Substitutions in a minibinder against a Pcc1-like subunit

The target is the KEOPS complex Pcc1-like subunit from a Thermoprotei archaeon.

Target sequence: MSNYTALISISSPSKKISDALFKAIYPDSEERKITPKGSVKVSLSGNTIVIEVFAKDLTGLRAIVNSYLRNLMAAKRCIDRLNTLKHSTATGEDF

Starting binder sequence: DGLTVEILFTSPEEEIEEEELEDFYNDEFEEEEFPEFMESLTIQFSNNGGKITSTQTFTDKDLLLQRAANAGFVLFLAALRKVKKKRKKKKQ

Co-folded model of the target and the binder:
């Protein structure tokens, strides 16, 4: 019943970046994802991605949090790489 | 181009097993590679009543997102350990 909780809020100065990150880490239209380690809910509110993690123990909490942060890092690097190559829709190095 | 990340950790109401704290503390805190995208990371700790009892903010670009999250876990565990430390008067 009682769980460890982590609330991760990721804010970007650009709605386009937040949208791209959200699509990259959200596994489609699922409202809640339940795993053996706990449950995770990913949502987008304005420019802010909110990841709600519920875990039965500290080990599960850390594993889920680190997993999603790792996914976030990979997605951000991918988005940054695309923006560096194109810059067609966002302000960047060329525009 | 950077991200602002906030992480709020909340402990449950019931007591946390002391073995769980020590095992987690000893095995899981490692440094990670630096992501260059982070502008700031704020890590908050709340007790089971939702009261904010600790807040740490990292604004240095050299601070990794995952390293900052692990630092947040260290702070989170340290806060829990302080509660347990009052009952655990002696160690080996």
């Amino acid at each position: 019943m009682s769980n460890y909780t982590a609330l991760i809020s990721i804010s970007s100065p650009s709605k386009k970046i937040s949208d791209a990150l959200f699509k990259a880490i959200y596994p489609d239209s699922e409202e809640r994802k339940i795993t053996p380690k706990g449950s995770v809910k990913v949502s987008l509110s304005g420019n802010t991605i909110v990841i709600e993690v519920f875990a039965k123990d500290l080990t599960g909490l850390r594993a889920i949090v680190n997993s999603y942060l790792r996914n976030l890092m990979a997605a951000k690097r991918c988005i940054d790489r695309l923006n560096t190559l194109k810059h067609s829709t966002a302000t960047g190095e060329d525009f | 181009d950077g991200l602002t990340v906030e992480i709020l950790f909340t402990s449950p109401e019931e007591e946390i097993e002391e073995e769980e704290l020590e095992d987690f503390y000893n095995d899981e805190f490692e440094e990670e590679e630096f992501p260059e995208f982070m502008e700031s990371l704020t890590i908050q700790f709340s007790n089971n009543g939702g009261k904010i009892t600790s807040t740490q903010t990292f604004t240095d670009k050299d601070l990794l997102l995952q390293r900052a999250a692990n630092a947040g876990f260290v702070l989170f565990l340290a806060a829990l350990r302080k509660v347990k430390k009052k009952r655990k008067k002696k160690k080996q």

All structures and binding changes described here are computational predictions, not experimental observations.

Problem 1. How does the starting binder respond to two loop substitutions, E17→D and L63→G?

Solution. The pair is strongly favored by the calculation and becomes the current lead. Position 17 makes no stable contact either way, and G63 only grazes target M73 and R77. Elsewhere, binder S11 gains target Y4 and binder F73 gains target L58, while other contacts disappear. These changes do not readily explain so large a gain.

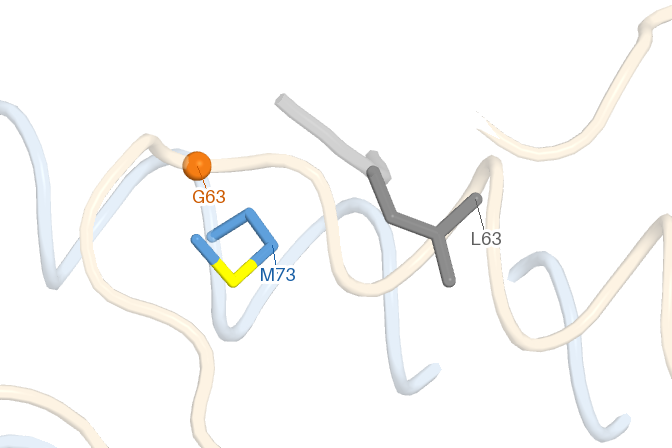
L63→G near target M73, with the old binder overlaid on the new pose, the old side chain gray, the new orange and target residues blue. Throughout, dashed lines are the polar contacts of just the one model drawn; a bond that most other predictions lack is treated as absent in the text.

Problem 2. What follows from I7→V in the binder's first strand, E20→N in its first helix and Q66→I in its second helix?

Solution. The predicted effect is strongly negative. V7 still meets target I8, and I66 adds target M73 to its contact with R70. However, N20 loses the packing and backbone hydrogen bond that E20 makes with target L58. That loss may outweigh any relief from removing a negative charge near target D57.

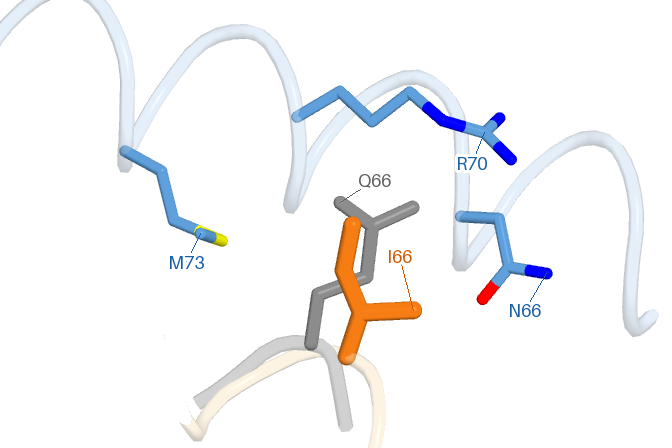
Q66→I with target N66, R70 and M73.

Problem 3. How does the lead fare with E6→W and T10→Y in the first strand, plus E28→D in the first helix?

Solution. It is far inferior by the score, and no reliable binding arrangement emerges. In the lead, E6 and T10 pair through their backbones with target S9 and T5, and E28 forms a salt bridge with target R62. Bulky rings might disturb the pairing, or the shorter acid might fall short of the arginine.

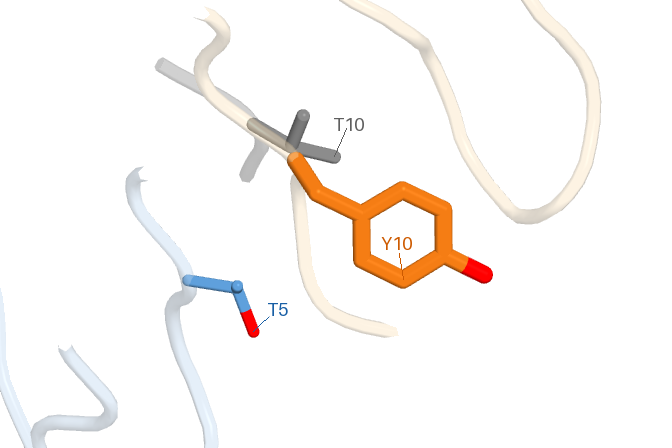
T10→Y with target T5.

Problem 4. What do G2→Q, just before the first strand, and L65→M, in the second helix, do?

Solution. They are predicted to be harmless but no improvement, so the lead stays. Position 2 still only brushes target S11 and P13. M65 keeps target L69 and M73 and adds L72, suggesting that this nonpolar patch accepts a flexible hydrophobic side chain as readily as leucine.

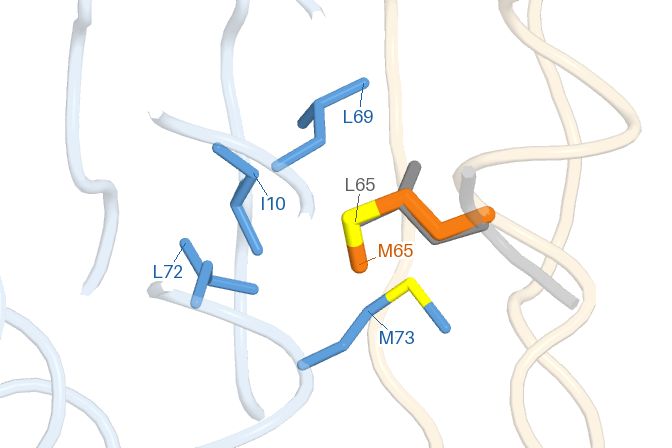
L65→M with target I10, L69, L72 and M73.

Problem 5. What happens with the loop substitutions D1→N and E15→D, together with L8→I in the first strand?

Solution. They are predicted to strengthen binding, and all are carried forward. N1 sits more closely against target P13, while D15 has no lasting contact. I8 keeps the backbone hydrogen bond to target L7 and now packs against it too. Beta-branched residues suit strands, so isoleucine may help, though its share is not isolated.

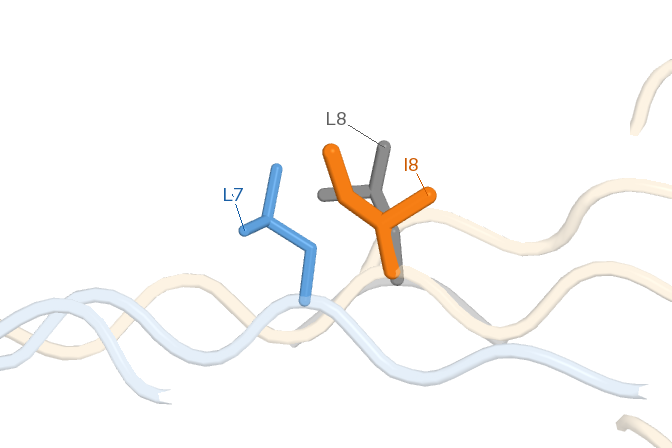
L8→I with target L7.

Problem 6. How does the calculation treat T10→S and S11→T in the first strand, with D23→R in the first helix?

Solution. It favors them, and this design becomes the current lead. S10 preserves the pairing with target T5. T11 keeps target Y4 and adds a hydrogen bond to the backbone of target N3, perhaps securing the strand's end, although binder P12 lets go of both residues. R23, like D23, makes no stable contact.

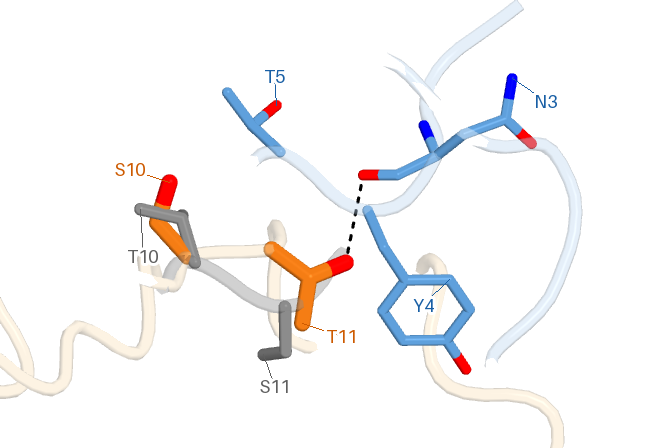
T10→S and S11→T with target N3, Y4 and T5.

Problem 7. What results from E6→M and S10→F in the first strand and E28→L in the first helix?

Solution. The combination is predicted to be harmful. Strand pairing survives, F10 packs against target T5 and L7, and L28 gains a backbone hydrogen bond with target N66. But the binder shifts, and its T11 loses the bond to target N3. Added hydrophobic contact may not repay that displacement.

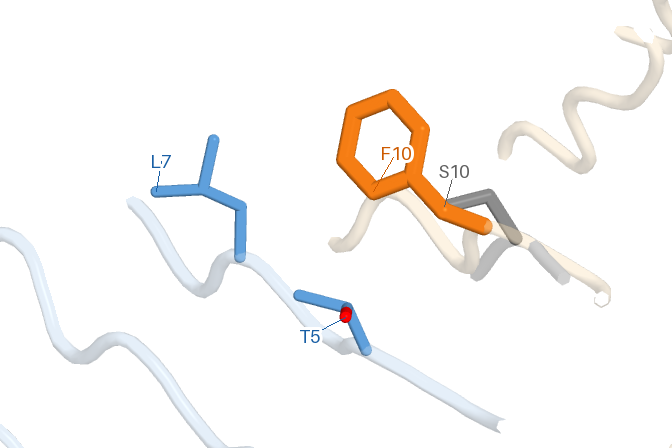
S10→F with target T5 and L7.

Problem 8. What is the effect of L21→Y and F24→E, both in the first helix?

Solution. They are predicted to weaken binding. E24 makes a salt bridge with target R62 and a hydrogen bond to target T59, while still touching target L58. Y21 largely loses the contact that leucine has with L58. Nonpolar cover for that target leucine may be worth more than the new polar bonds.

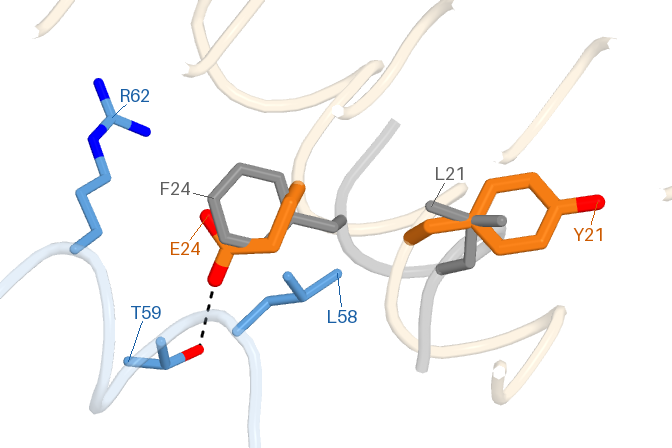
F24→E and L21→Y with target L58, T59 and R62.

Problem 9. What about F24→L in the first helix, N48→E in the second strand and L65→I in the second helix?

Solution. The predicted effect is neutral, and the lead is retained. L24 gives up target R62 but keeps L58, which binder L80 now also reaches. I65 holds target L69 and M73, and position 48 remains out of contact. Positions 24 and 65 appear to tolerate these hydrophobic exchanges.

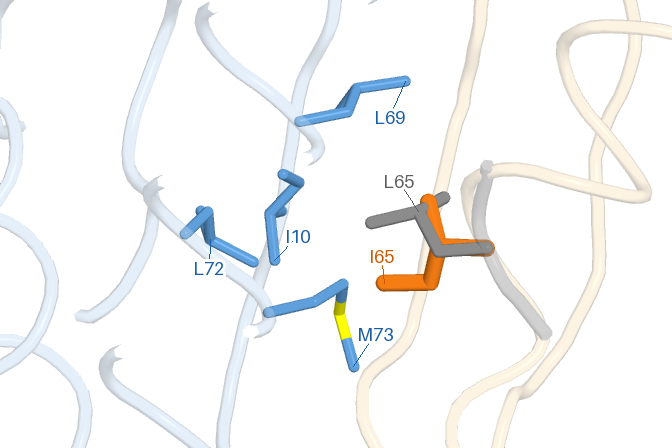
L65→I with target I10, L69, L72 and M73.

Problem 10. How does F24→L fare alongside L3→N in the first strand and A69→I in the second helix?

Solution. This design is strongly disfavored by the calculation. Binder L3 nestles against target I10, S12 and K76, whereas polar N3 holds none of them, and the binder moves. I69 gains packing with target L69. Since L24 is tolerated in the previous design, suspicion falls on the lost leucine at position 3 or the extra bulk at 69.

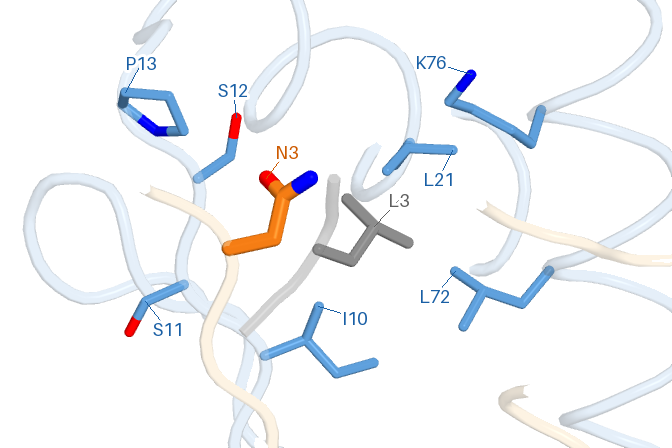
L3→N with target I10, S12, L21, L72 and K76.

Problem 11. What comes of L3→A and T4→L in the first strand, with F73→E in the second helix?

Solution. They are predicted to be very harmful, leaving no dependable model of the complex. In the lead, T4 pairs with target S11, and F73 lies against target L58, L61 and R62. Trimming L3 and putting a charge at 73 plausibly removes two hydrophobic anchors at once.

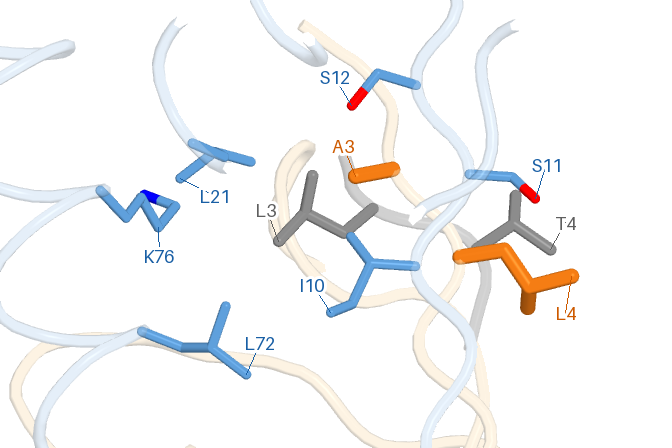
L3→A and T4→L with target I10, S11, S12 and K76.

Problem 12. Do K61→D in a binder loop and G72→A in the second helix make a difference?

Solution. The predicted effect is large and negative. Neither position has a stable target contact before or after, so the interface offers no explanation. The charge reversal or the added methyl group might disturb the binder's own fold.

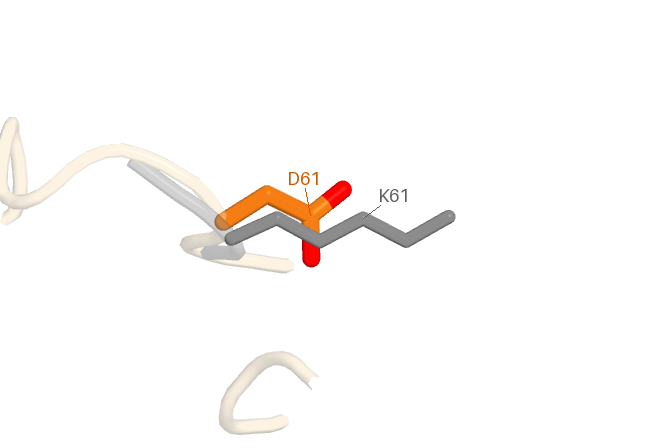
K61→D, with no target residue near enough to be drawn.

Problem 13. How do L3→I in the first strand, G63→N in a loop and Q66→L in the second helix compare with the lead?

Solution. They are far inferior by the score. Yet I3 keeps leucine's partners and adds target L72, L66 adds target L69 to M73, and N63 grazes M73 as glycine does. The contacts do not account for the decline, although glycine may allow a loop shape that asparagine disfavors.

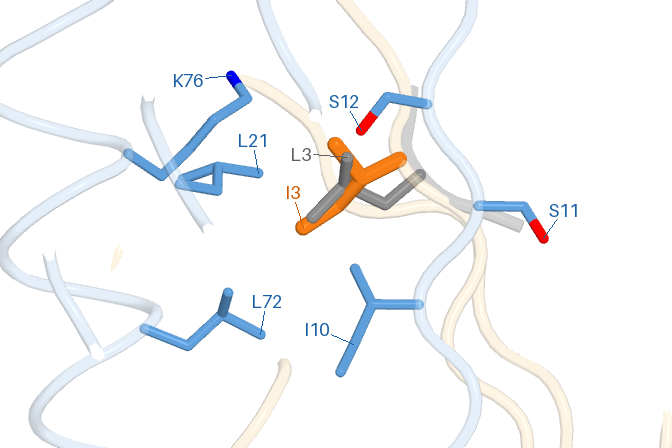
L3→I with target I10, S12, L72 and K76.

Problem 14. What do L3→T and T11→S in the first strand do with E20→L in the first helix?

Solution. They are predicted to weaken binding greatly, and the binder cannot be placed with confidence. The substitutions affect L3's packing on target I10 and the hydrogen bonds from T11 and E20 to the backbones of target N3 and L58. Serine at 11 works in earlier leads, making the other two likelier causes.

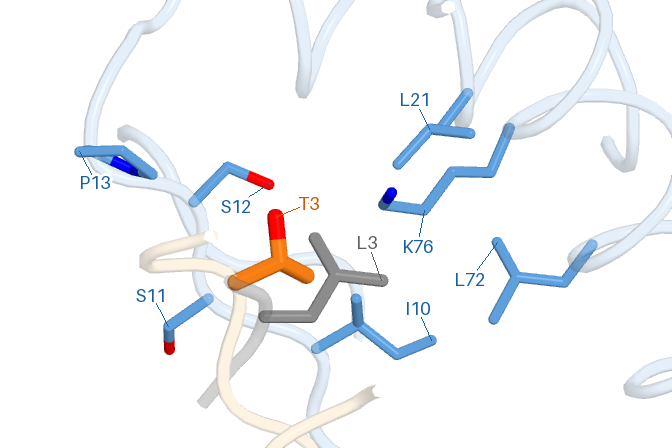
L3→T with target I10, S12, L21, L72 and K76.

Problem 15. How does the first strand take E6→Y, I7→Y and S10→H?

Solution. The calculation strongly disfavors them. Backbone pairing with target S9 and T5 persists, and Y7 reaches target L69 as well as I8. However, binder I8 loses its packing on target L7, and T11 loses its bond to target N3. The rings may distort the strand's fit.

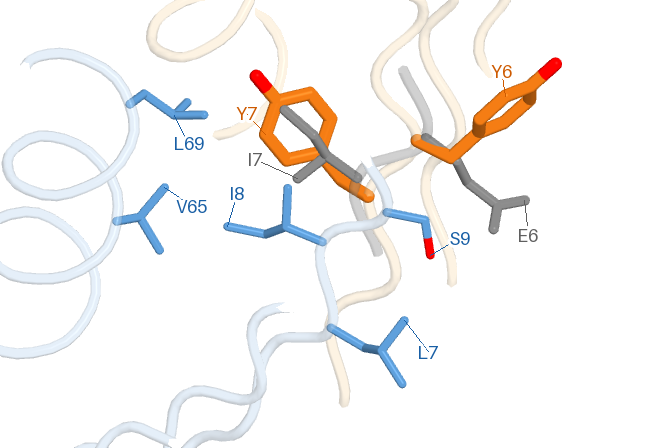
I7→Y and E6→Y with target L7, I8, S9, V65 and L69.

Problem 16. What follows from I8→V and F9→Y in the first strand, plus F24→D in the first helix?

Solution. The predicted effect is strongly negative. V8 retains only the backbone bond to target L7, and D24 abandons target L58 and R62, although binder F29 picks up R62. Y9 keeps target A6 and L61. Lost nonpolar packing is a plausible cause, as is a hydroxyl in hydrophobic surroundings.

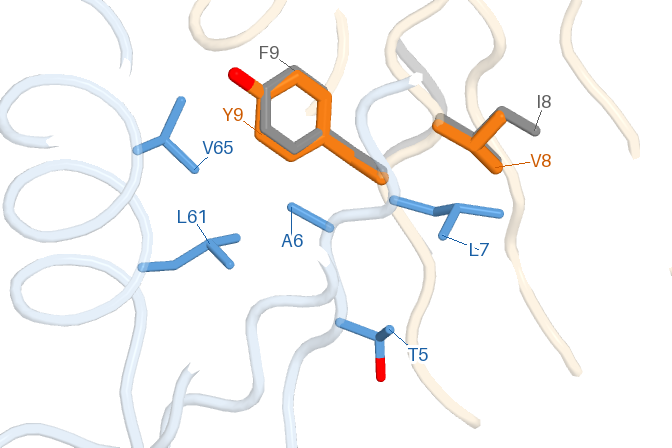
F9→Y and I8→V with target A6, L7, L61 and V65.

Problem 17. How does F9→Y fare with E6→D in the same strand and D15→S in the following loop?

Solution. The design is inferior by the score. D6 still pairs with target S9, Y9 still meets target A6 and L61, and S15 gains packing on target N3. With little visibly lost, the cause is uncertain. Burying tyrosine's hydroxyl may be costly, and aspartate generally suits strands poorly.

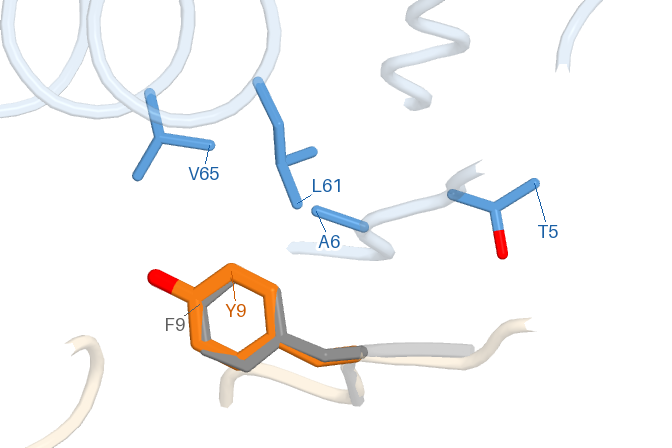
F9→Y with target T5, A6, L61 and V65.

The best design overall is the sixth, which is far superior to the start by the score and has a confidently predicted interface. It carries D1→N, L8→I, T10→S, S11→T, E15→D, E17→D, D23→R and L63→G.

Final binder sequence: NGLTVEIIFSTPEEDIDEEELERFYNDEFEEEEFPEFMESLTIQFSNNGGKITSTQTFTDKDGLLQRAANAGFVLFLAALRKVKKKRKKKKQ

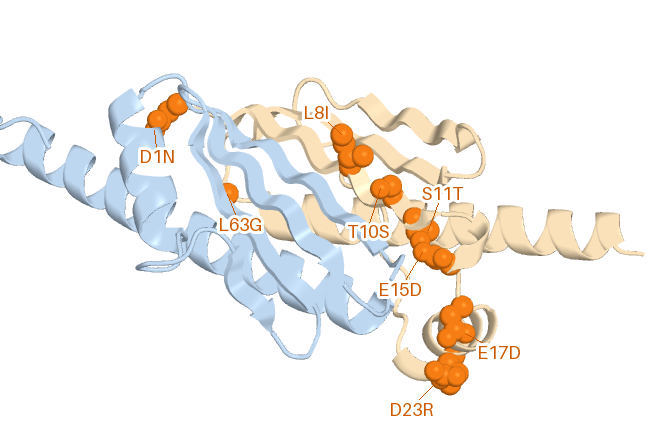
The final complex, with the target pale blue, the binder pale orange and side chains that differ from the start as orange spheres.

The predictions favor a binder strand whose positions 4, 6, 8 and 10 pair through the backbone with target S11, S9, L7 and T5. Along it, they favor hydrophobic L3 and V5 against target I10, I7 against target I8, I8 against target L7, and F9 against target A6 and L61. Small hydroxyl-bearing residues suit positions 10 and 11, with T11 bonding to target N3.

On the binder's helices, the favored pattern surrounds target L58 with nonpolar L21, F24, F73 and L77, while E20 bonds to its backbone. Leucine also appears acceptable at 24, and leucine, isoleucine or methionine at 65 can cover target L69 and M73.

The predictions argue against small or polar residues at binder position 3, acids at 24 or 73, rings at 6, 7 or 10, tyrosine at 9 and replacing E20. Even K61 and G72, which make no stable target contact, are best changed cautiously. Because every design combines substitutions, these preferences are inferences about individual positions.